# Tuning a nanobody against a Streptomyces DUF6968 protein

The target is a DUF6968 domain-containing protein from Streptomyces, possibly a single domain of it: MTGGSVVDIQLGEVIAHRDVVADRKDGSSFPVAVRLWAPRRDSDPAGDWVCPCRLDGLGESRVWMIHGIDAVQALQLAFVCLKGQLAAVAEEEGLTFTWLGESGLAPGDVLG

The starting binder is a nanobody, with both chains numbered sequentially: EVQLVESGGGLVQAGGSLRLSCVASGITSSMKFMAWYRQPPGNERDWVATIFEDLAHSADSVKGRFTVSRDNAKNTLYLQMNSLEPEDTATYYCWDIIKQIWGQGTLVTVSS

Predicted structure:
């Protein structure tokens, strides 16, 4: 039962992830991870699409179930949500990010 | 900064109608990616409806009864609720997906 992540079993395959470093003004740093799962139909009710996504390292980590009219919209909204979460915390805590050796990045530089 | 304020809740008899408003105050908001959620007494918040740019869709449980719309000139998101049922009793929240801001909620009570 505990051999794998319960979240991974319920959510299926991770389709995208990105690891970055969050940099504080005091010079300290910590890891941040972005993860998305494949959009799927919520079997109950029929017709609704969800795209699960998660942001780790910035306070409480939880899976967001982002609804959309179809798989494309659900995926688009999941990216909007993740970028919004990064931007909100970055503004509140004065964070910038480092990715691929490039420092001083804004949330838009991390997720487009 | 930007704040969201819901209004229009109240006590209504089953079969009745209400229109909820969500006004964005502060700097101009795009309101392109907005959602309504509701929290029934003793339960978690449930998704009700989303507006994605010019497209709106709603949960099957309210489809055909609830309609979301937006007035960009007034920075206001609306939820028109028709044919209300006791099961619609909840606190209704609007959510700005880009800004990651929730309103404080407006209580809707539907009596038989």
């Amino acid at each position: 039962m505990t051999g794998g992540s319960v979240v991974d079993i319920q959510l299926g395959e991770v389709i995208a992830h990105r690891d970055v470093v969050a940099d504080r003004k005091d010079g300290s740093s910590f890891p941040v991870a972005v993860r998305l799962w494949a959009p799927r139909r919520d079997s109950d009710p029929a017709g609704d699409w969800v795209c699960p996504c998660r942001l780790d390292g910035l306070g409480e980590s939880r899976v967001w179930m982002i609804h959309g009219i179809d798989a494309v919209q659900a995926l688009q909204l999941a990216f909007v949500c993740l970028k919004g979460q990064l931007a909100a915390v970055a503004e509140e805590e004065g964070l910038t990010f480092t990715w691929l050796g490039e420092s001083g990045l804004a949330p838009g530089d991390v997720l487009g | 900064e930007v704040q969201l304020v819901e209004s229009g809740g109240g006590l209504v008899q089953a079969g009745g109608s209400l229109r909820l408003s969500c006004v964005a105050s502060g700097i101009t908001s795009s309101m392109k990616f907005m959602a309504w959620y509701r929290q029934p007494p003793g339960n978690e918040r449930d998704w009700v409806a989303t507006i994605f740019e010019d497209l709106a869709h709603s949960a099957d449980s309210v489809k055909g009864r609830f309609t979301v719309s937006r007035d960009n000139a007034k920075n206001t998101l609306y939820l028109q609720m028709n044919s209300l049922e006791p099961e619609d009793t909840a606190t209704y929240y609007c959510w700005d997906i880009i800004k990651q801001i929730w309103g404080q909620g407006t209580l809707v009570t539907v009596s038989s």

All structures and outcomes here come from computer predictions, not from measurements.

## Trial 1

Problem: I need a binder at least as good as the starting design. Does the A59T, W95Y variant clear that bar?

Solution: No, it is predicted to fall short. The binder's Trp95, in CDR3, rests against target Trp64 and Cys81, while Ala59 in CDR2 only grazes target Asp48. The variant has no reliable docking position, perhaps because tyrosine covers less surface. The starting design remains the incumbent.

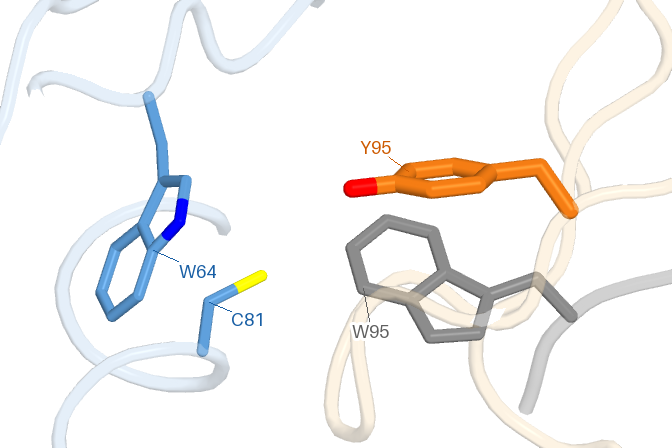
W95Y near target Trp64 and Cys81, with old side chains gray, new ones orange and target residues blue. Dashes in these pictures mark polar contacts in a single prediction; only those that persist from model to model count as bonds in the text.

## Trial 2

Problem: Suppose someone swapped in I97E and I98S. Would that be an upgrade?

Solution: No, a predicted downgrade. In the binder's CDR3, Ile97 touches target Cys81 and Ile98 brushes Val80 and Gly84. The variant cannot be placed with confidence. Charged and polar groups probably suit this nonpolar helix face poorly.

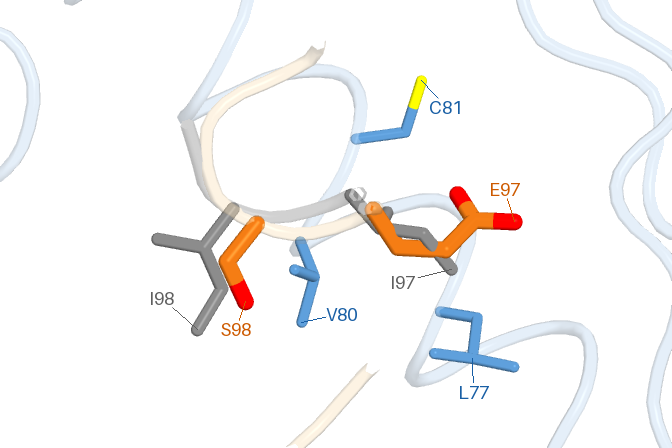
I97E and I98S overlaid on the incumbent's pose, by target Leu77, Val80 and Cys81.

## Trial 3

Problem: Are L55V and I97V together expected to increase affinity?

Solution: No; a decrease is expected. Both swaps shorten binder side chains: Leu55 in CDR2, which skims target Gln73, and Ile97, which meets Cys81. No dependable complex emerges, possibly because valine lacks the reach.

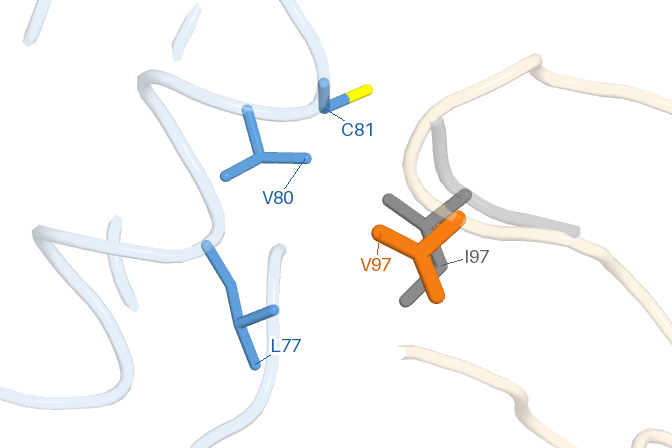
I97V overlaid on the incumbent's pose, by target Leu77, Val80 and Cys81.

## Trial 4

Problem: What happens to binding when the binder carries T50M?

Solution: Binding probably deteriorates. The binder's Thr50, in CDR2, hardly reaches target Leu77, yet a longer methionine leaves the docking uncertain. So faint a contact does not explain the loss.

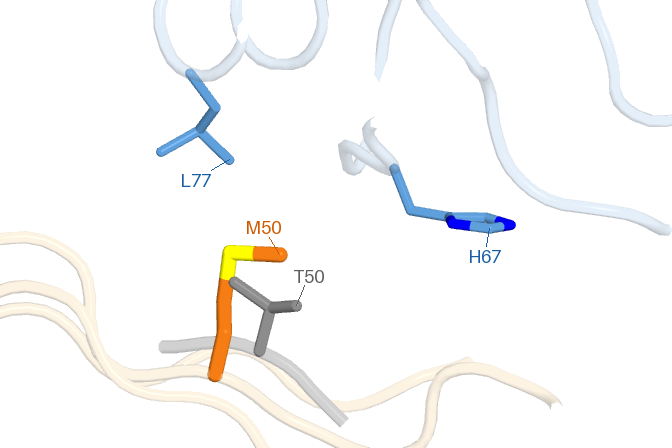
T50M beside target His67 and Leu77.

## Trial 5

Problem: Describe the change in predicted affinity resulting from F33L.

Solution: Predicted affinity falls. The binder's Phe33, in CDR1, lies against Leu77 and Val80 on the target helix. Leucine yields no trustworthy pose, suggesting that being hydrophobic is not enough here.

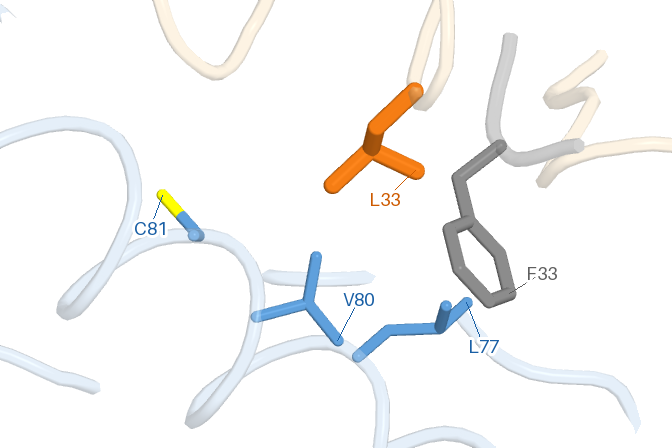
F33L beside target Leu77, Val80 and Cys81.

## Trial 6

Problem: Indicate whether combining F33D, F52L and I98L raises, lowers or preserves binding.

Solution: The prediction is that it lowers it. The binder gives up Phe33's ring on target Leu77 and Val80, and Phe52's in CDR2 on Gln73, Gln76 and Leu77. Ile98's light contact changes too. No convincing pose remains, and aspartate facing nonpolar residues is a plausible contributor.

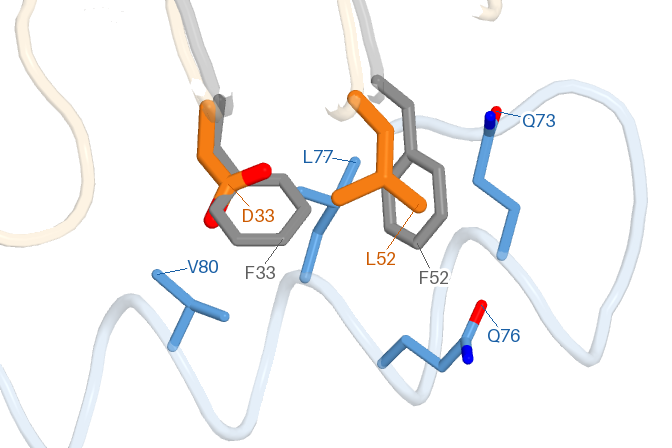
F52L and F33D near target Gln73, Gln76, Leu77 and Val80.

## Trial 7

Problem: I need a binder at least as good as the incumbent. Does I98F clear that bar?

Solution: Yes, and it is predicted to surpass it. The binder's Ile98 only brushed target Val80 and Gly84, but Phe98 settles against both. Glycine has no side chain, which likely leaves room for a ring to lie on the helix.

The pose also shifts. Binder Phe33 gains target Cys81, Arg45 reaches Met1, and Phe52 trades Gln73 and Gln76 for Val80, while Trp95 leaves Cys81. This variant becomes the incumbent.

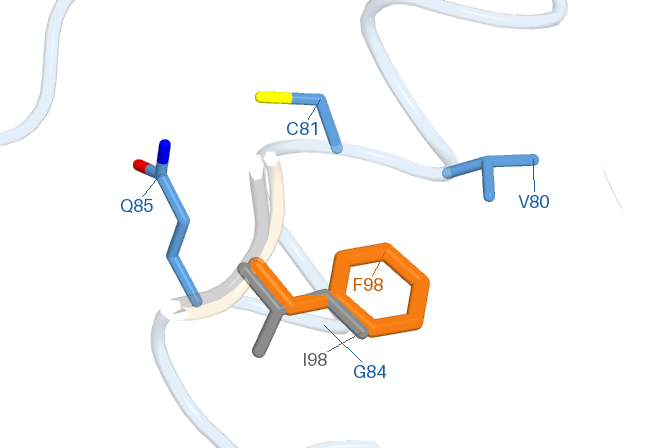
I98F by target Val80, Cys81, Gly84 and Gln85, with the old binder overlaid on the new pose.

## Trial 8

Problem: Suppose someone swapped in F33R, H57F and F98Y. Would that be an upgrade?

Solution: No, a large predicted downgrade, with no credible docking. Arginine puts a charge where binder Phe33 covers target Leu77, Val80 and Cys81. Phenylalanine cannot make the side-chain hydrogen bond from His57, in CDR2, to the backbone of target His67. Tyr98 adds a hydroxyl near target Val80 and Gly84. Any of these could matter.

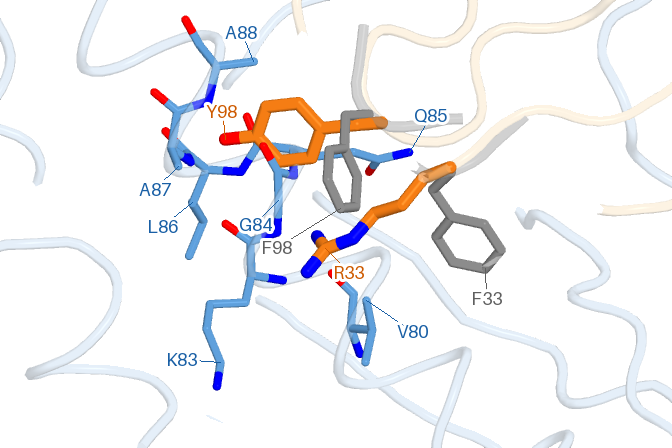
F98Y and F33R overlaid on the incumbent's pose, near target Val80, Gly84 and Ala88.

## Trial 9

Problem: Are F33A, F52E and I97V together expected to increase affinity?

Solution: No; a steep decrease is expected. The binder's Phe33, Phe52 and Ile97 collectively cover target Leu77, Val80 and Cys81. Shrinking two and charging the other probably strips away much of that nonpolar cover, and the variant finds no secure placement.

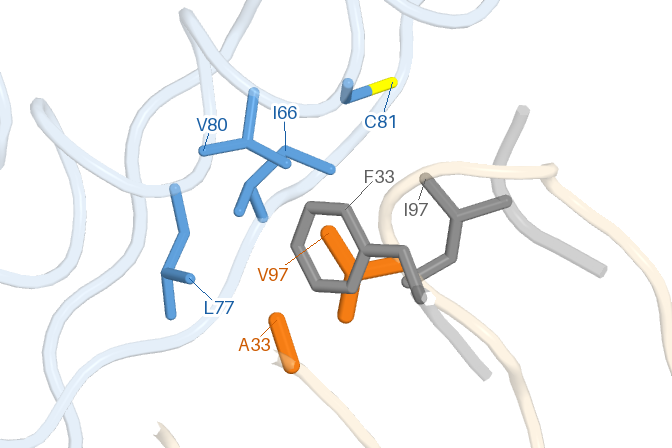
I97V and F33A near target Ile66, Leu77, Val80 and Cys81.

## Trial 10

Problem: What happens to binding when the incumbent, now with Phe98, carries F33L?

Solution: Binding probably deteriorates sharply. The binder's Phe33 now spans target Leu77, Val80 and Cys81, and leucine again leaves the pose unresolved. Its shorter, branched shape may fit this stretch of helix poorly.

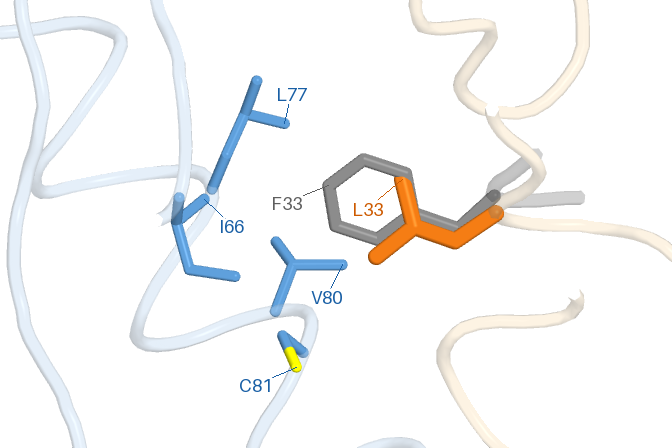
F33L beside target Ile66, Leu77, Val80 and Cys81.

## Trial 11

Problem: Describe the change in predicted affinity resulting from F33M and Q100D.

Solution: Predicted affinity rises. The binder's Met33 keeps target Leu77 and Cys81 but releases Val80, so a ring is not essential. An unbranched, flexible chain may adapt where leucine cannot.

In CDR3, Gln100 touched target Trp64 and hydrogen-bonded to Gln85. Asp100 stays on Trp64 and instead forms a salt bridge with target Arg62. Binder Trp102 loses target Gly4. The charge pair may drive the gain, but neither swap is tested alone. Both join the incumbent.

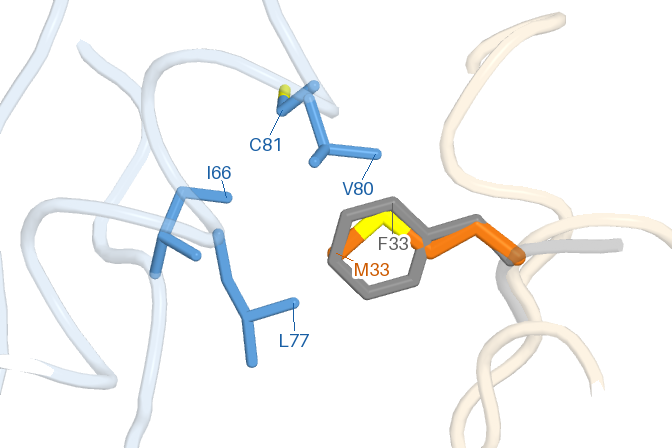
F33M beside target Ile66, Leu77, Val80 and Cys81.

## Trial 12

Problem: Indicate whether combining W95Y, F98Y and K99M raises, lowers or preserves binding.

Solution: It lowers predicted binding substantially. These CDR3 swaps alter the binder's rings on target Trp64 (Trp95) and on Val80 and Gly84 (Phe98), and remove the charge behind Lys99's salt bridge with target Glu92. The docking becomes unreliable, with no single swap identifiable as the cause.

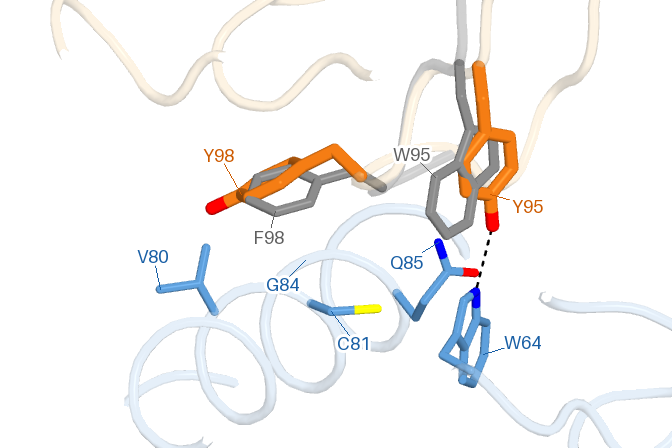
F98Y and W95Y near target Trp64, Val80, Cys81 and Gly84.

## Trial 13

Problem: I need a binder at least as good as the incumbent. Does F52G with H57L clear that bar?

Solution: No, it is predicted to fall short. The binder's Phe52 leaned on target Leu77 and Val80, whereas Gly52 holds no lasting contact. His57 hydrogen-bonded to the target's His67 backbone and pressed on Gly68 and Gln73. Leu57 merely skims Gly68, Ile69, Gln73 and Leu77. Looser CDR2 packing is the likely cost.

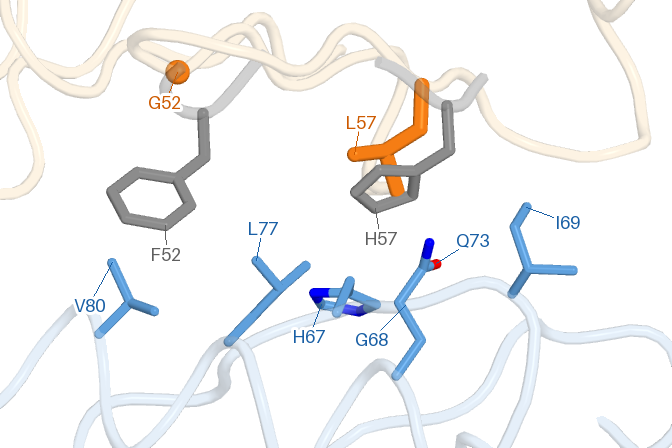
H57L and F52G near target His67, Gly68, Gln73, Leu77 and Val80.

## Trial 14

Problem: Suppose someone swapped in F98L and D100Q. Would that be an upgrade?

Solution: No, a major downgrade in the prediction, which settles on no clear pose. The binder loses both the ring on target Val80 and Gly84 and the charge paired with Arg62. This fits the earlier gains involving these positions without separating their contributions.

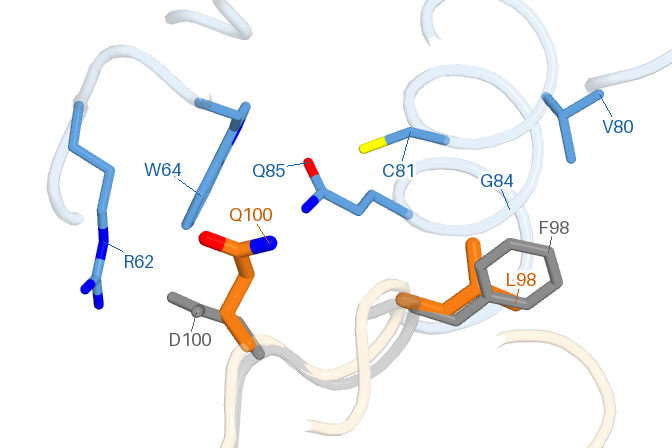
F98L and D100Q overlaid on the incumbent's pose, near target Arg62, Trp64, Val80 and Gly84.

## Trial 15

Problem: Is I97W expected to increase affinity?

Solution: No; a large decrease is expected. The binder's Ile97 sits against target Cys81, and its backbone hydrogen-bonds to Gln85. With tryptophan the complex is poorly defined, probably because so bulky a ring crowds the site.

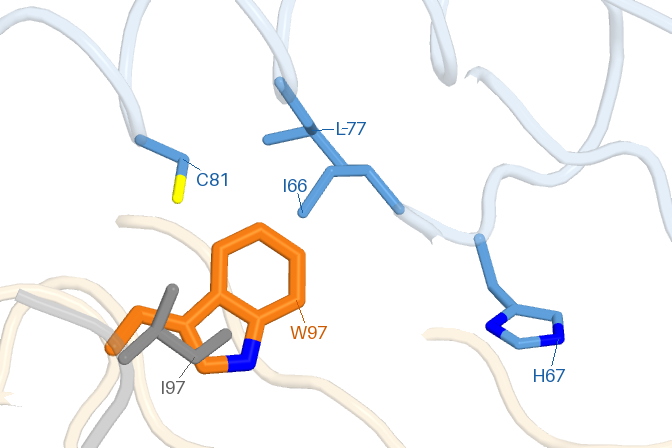
I97W among target Ile66, His67, Leu77 and Cys81.

## Trial 16

Problem: What happens to binding when the binder carries L55V and F98Y?

Solution: Binding probably deteriorates badly, and no firm pose appears. The binder's Leu55 only grazes target Gln73, so suspicion falls on the hydroxyl added where Phe98 meets Val80 and Gly84. Every Tyr98 variant has lost heavily, but always alongside other swaps, and Val55 has featured in a loss too.

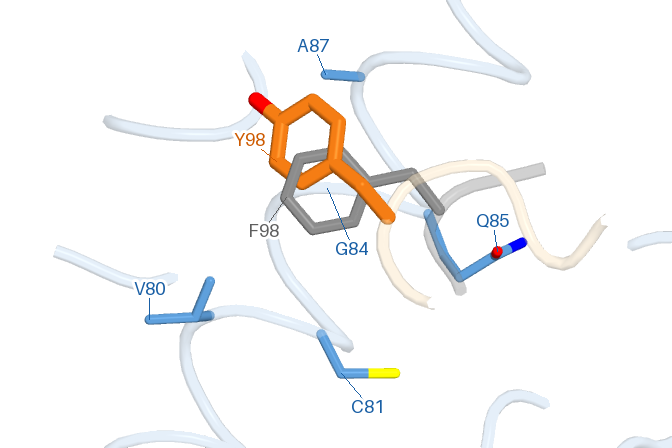
F98Y beside target Val80, Cys81, Gly84, Gln85 and Ala87.

## Trial 17

Problem: Describe the change in predicted affinity resulting from A59V.

Solution: Predicted affinity falls. The binder's Val59 makes the same glancing contact with target Asp48 as alanine did, so the contacts offer no explanation.

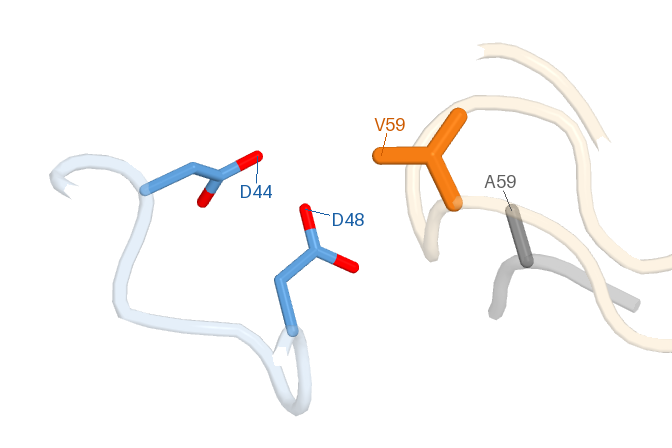
A59V near target Asp44 and Asp48.

## Trial 18

Problem: Indicate whether combining F52Y, H57I and I97L raises, lowers or preserves binding.

Solution: It raises predicted binding. The binder's Tyr52 keeps target Val80 but leaves Leu77. Ile57 stays against target Gly68 and Gln73 without histidine's hydrogen bond, so that bond appears dispensable. Leu97 retains the contact with target Cys81 and the backbone hydrogen bond to Gln85.

The binder's unchanged Leu55 now nestles against target Gln73 and Leu77. That closer fit may explain the gain, though no one swap can claim it. All three are kept.

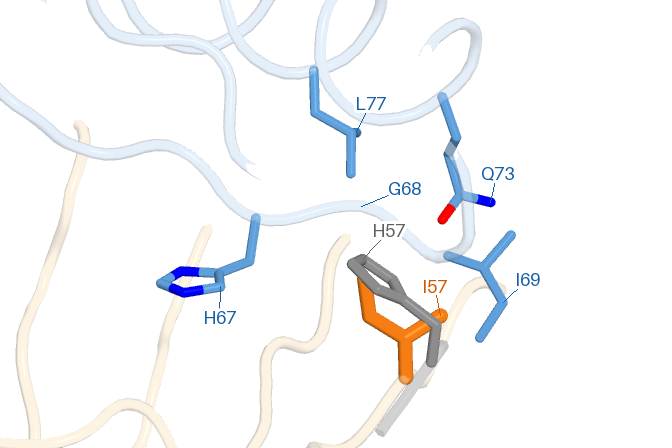
H57I beside target His67, Gly68, Ile69, Gln73 and Leu77.

## What this target wants

The last incumbent is the best design overall. It carries F33M, F52Y, H57I, I97L, I98F and Q100D, and is predicted to bind far better than the start, with a confidently modelled interface.

Final sequence: EVQLVESGGGLVQAGGSLRLSCVASGITSSMKMMAWYRQPPGNERDWVATIYEDLAISADSVKGRFTVSRDNAKNTLYLQMNSLEPEDTATYYCWDLFKDIWGQGTLVTVSS

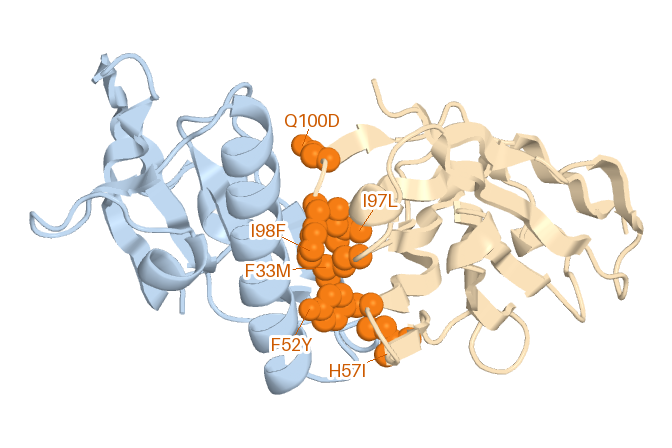
The final complex, with the target pale blue, the binder pale orange and the changed side chains as orange spheres.

The predictions favor nonpolar cover along the target helix from Gln73 to Gln85. The clearest preference is phenylalanine at binder position 98, over target Val80, Cys81 and Gly84. Binder position 33 suits methionine or phenylalanine against Leu77 and Cys81, and position 97 a leucine or isoleucine against Cys81, its backbone bonded to Gln85. In CDR2, the favored combination is an aromatic ring at 52 on target Val80, Leu55 on Gln73 and Leu77, and Ile57 on Gly68 and Gln73.

Beside the helix, the models favor binder Trp95 on target Trp64, and Asp100 hydrogen-bonded to Trp64 and paired with Arg62. The framework's Trp47 rests on target Asp48 and His67 in both the starting and final designs.

The predictions argue against binder Leu33, Met50, Val59 and Trp97, each of which loses on its own. With less certainty, since these swaps came in groups, they also disfavor charges at 33, 52 or 97, tyrosine at 95 or 98, and smaller side chains facing the helix.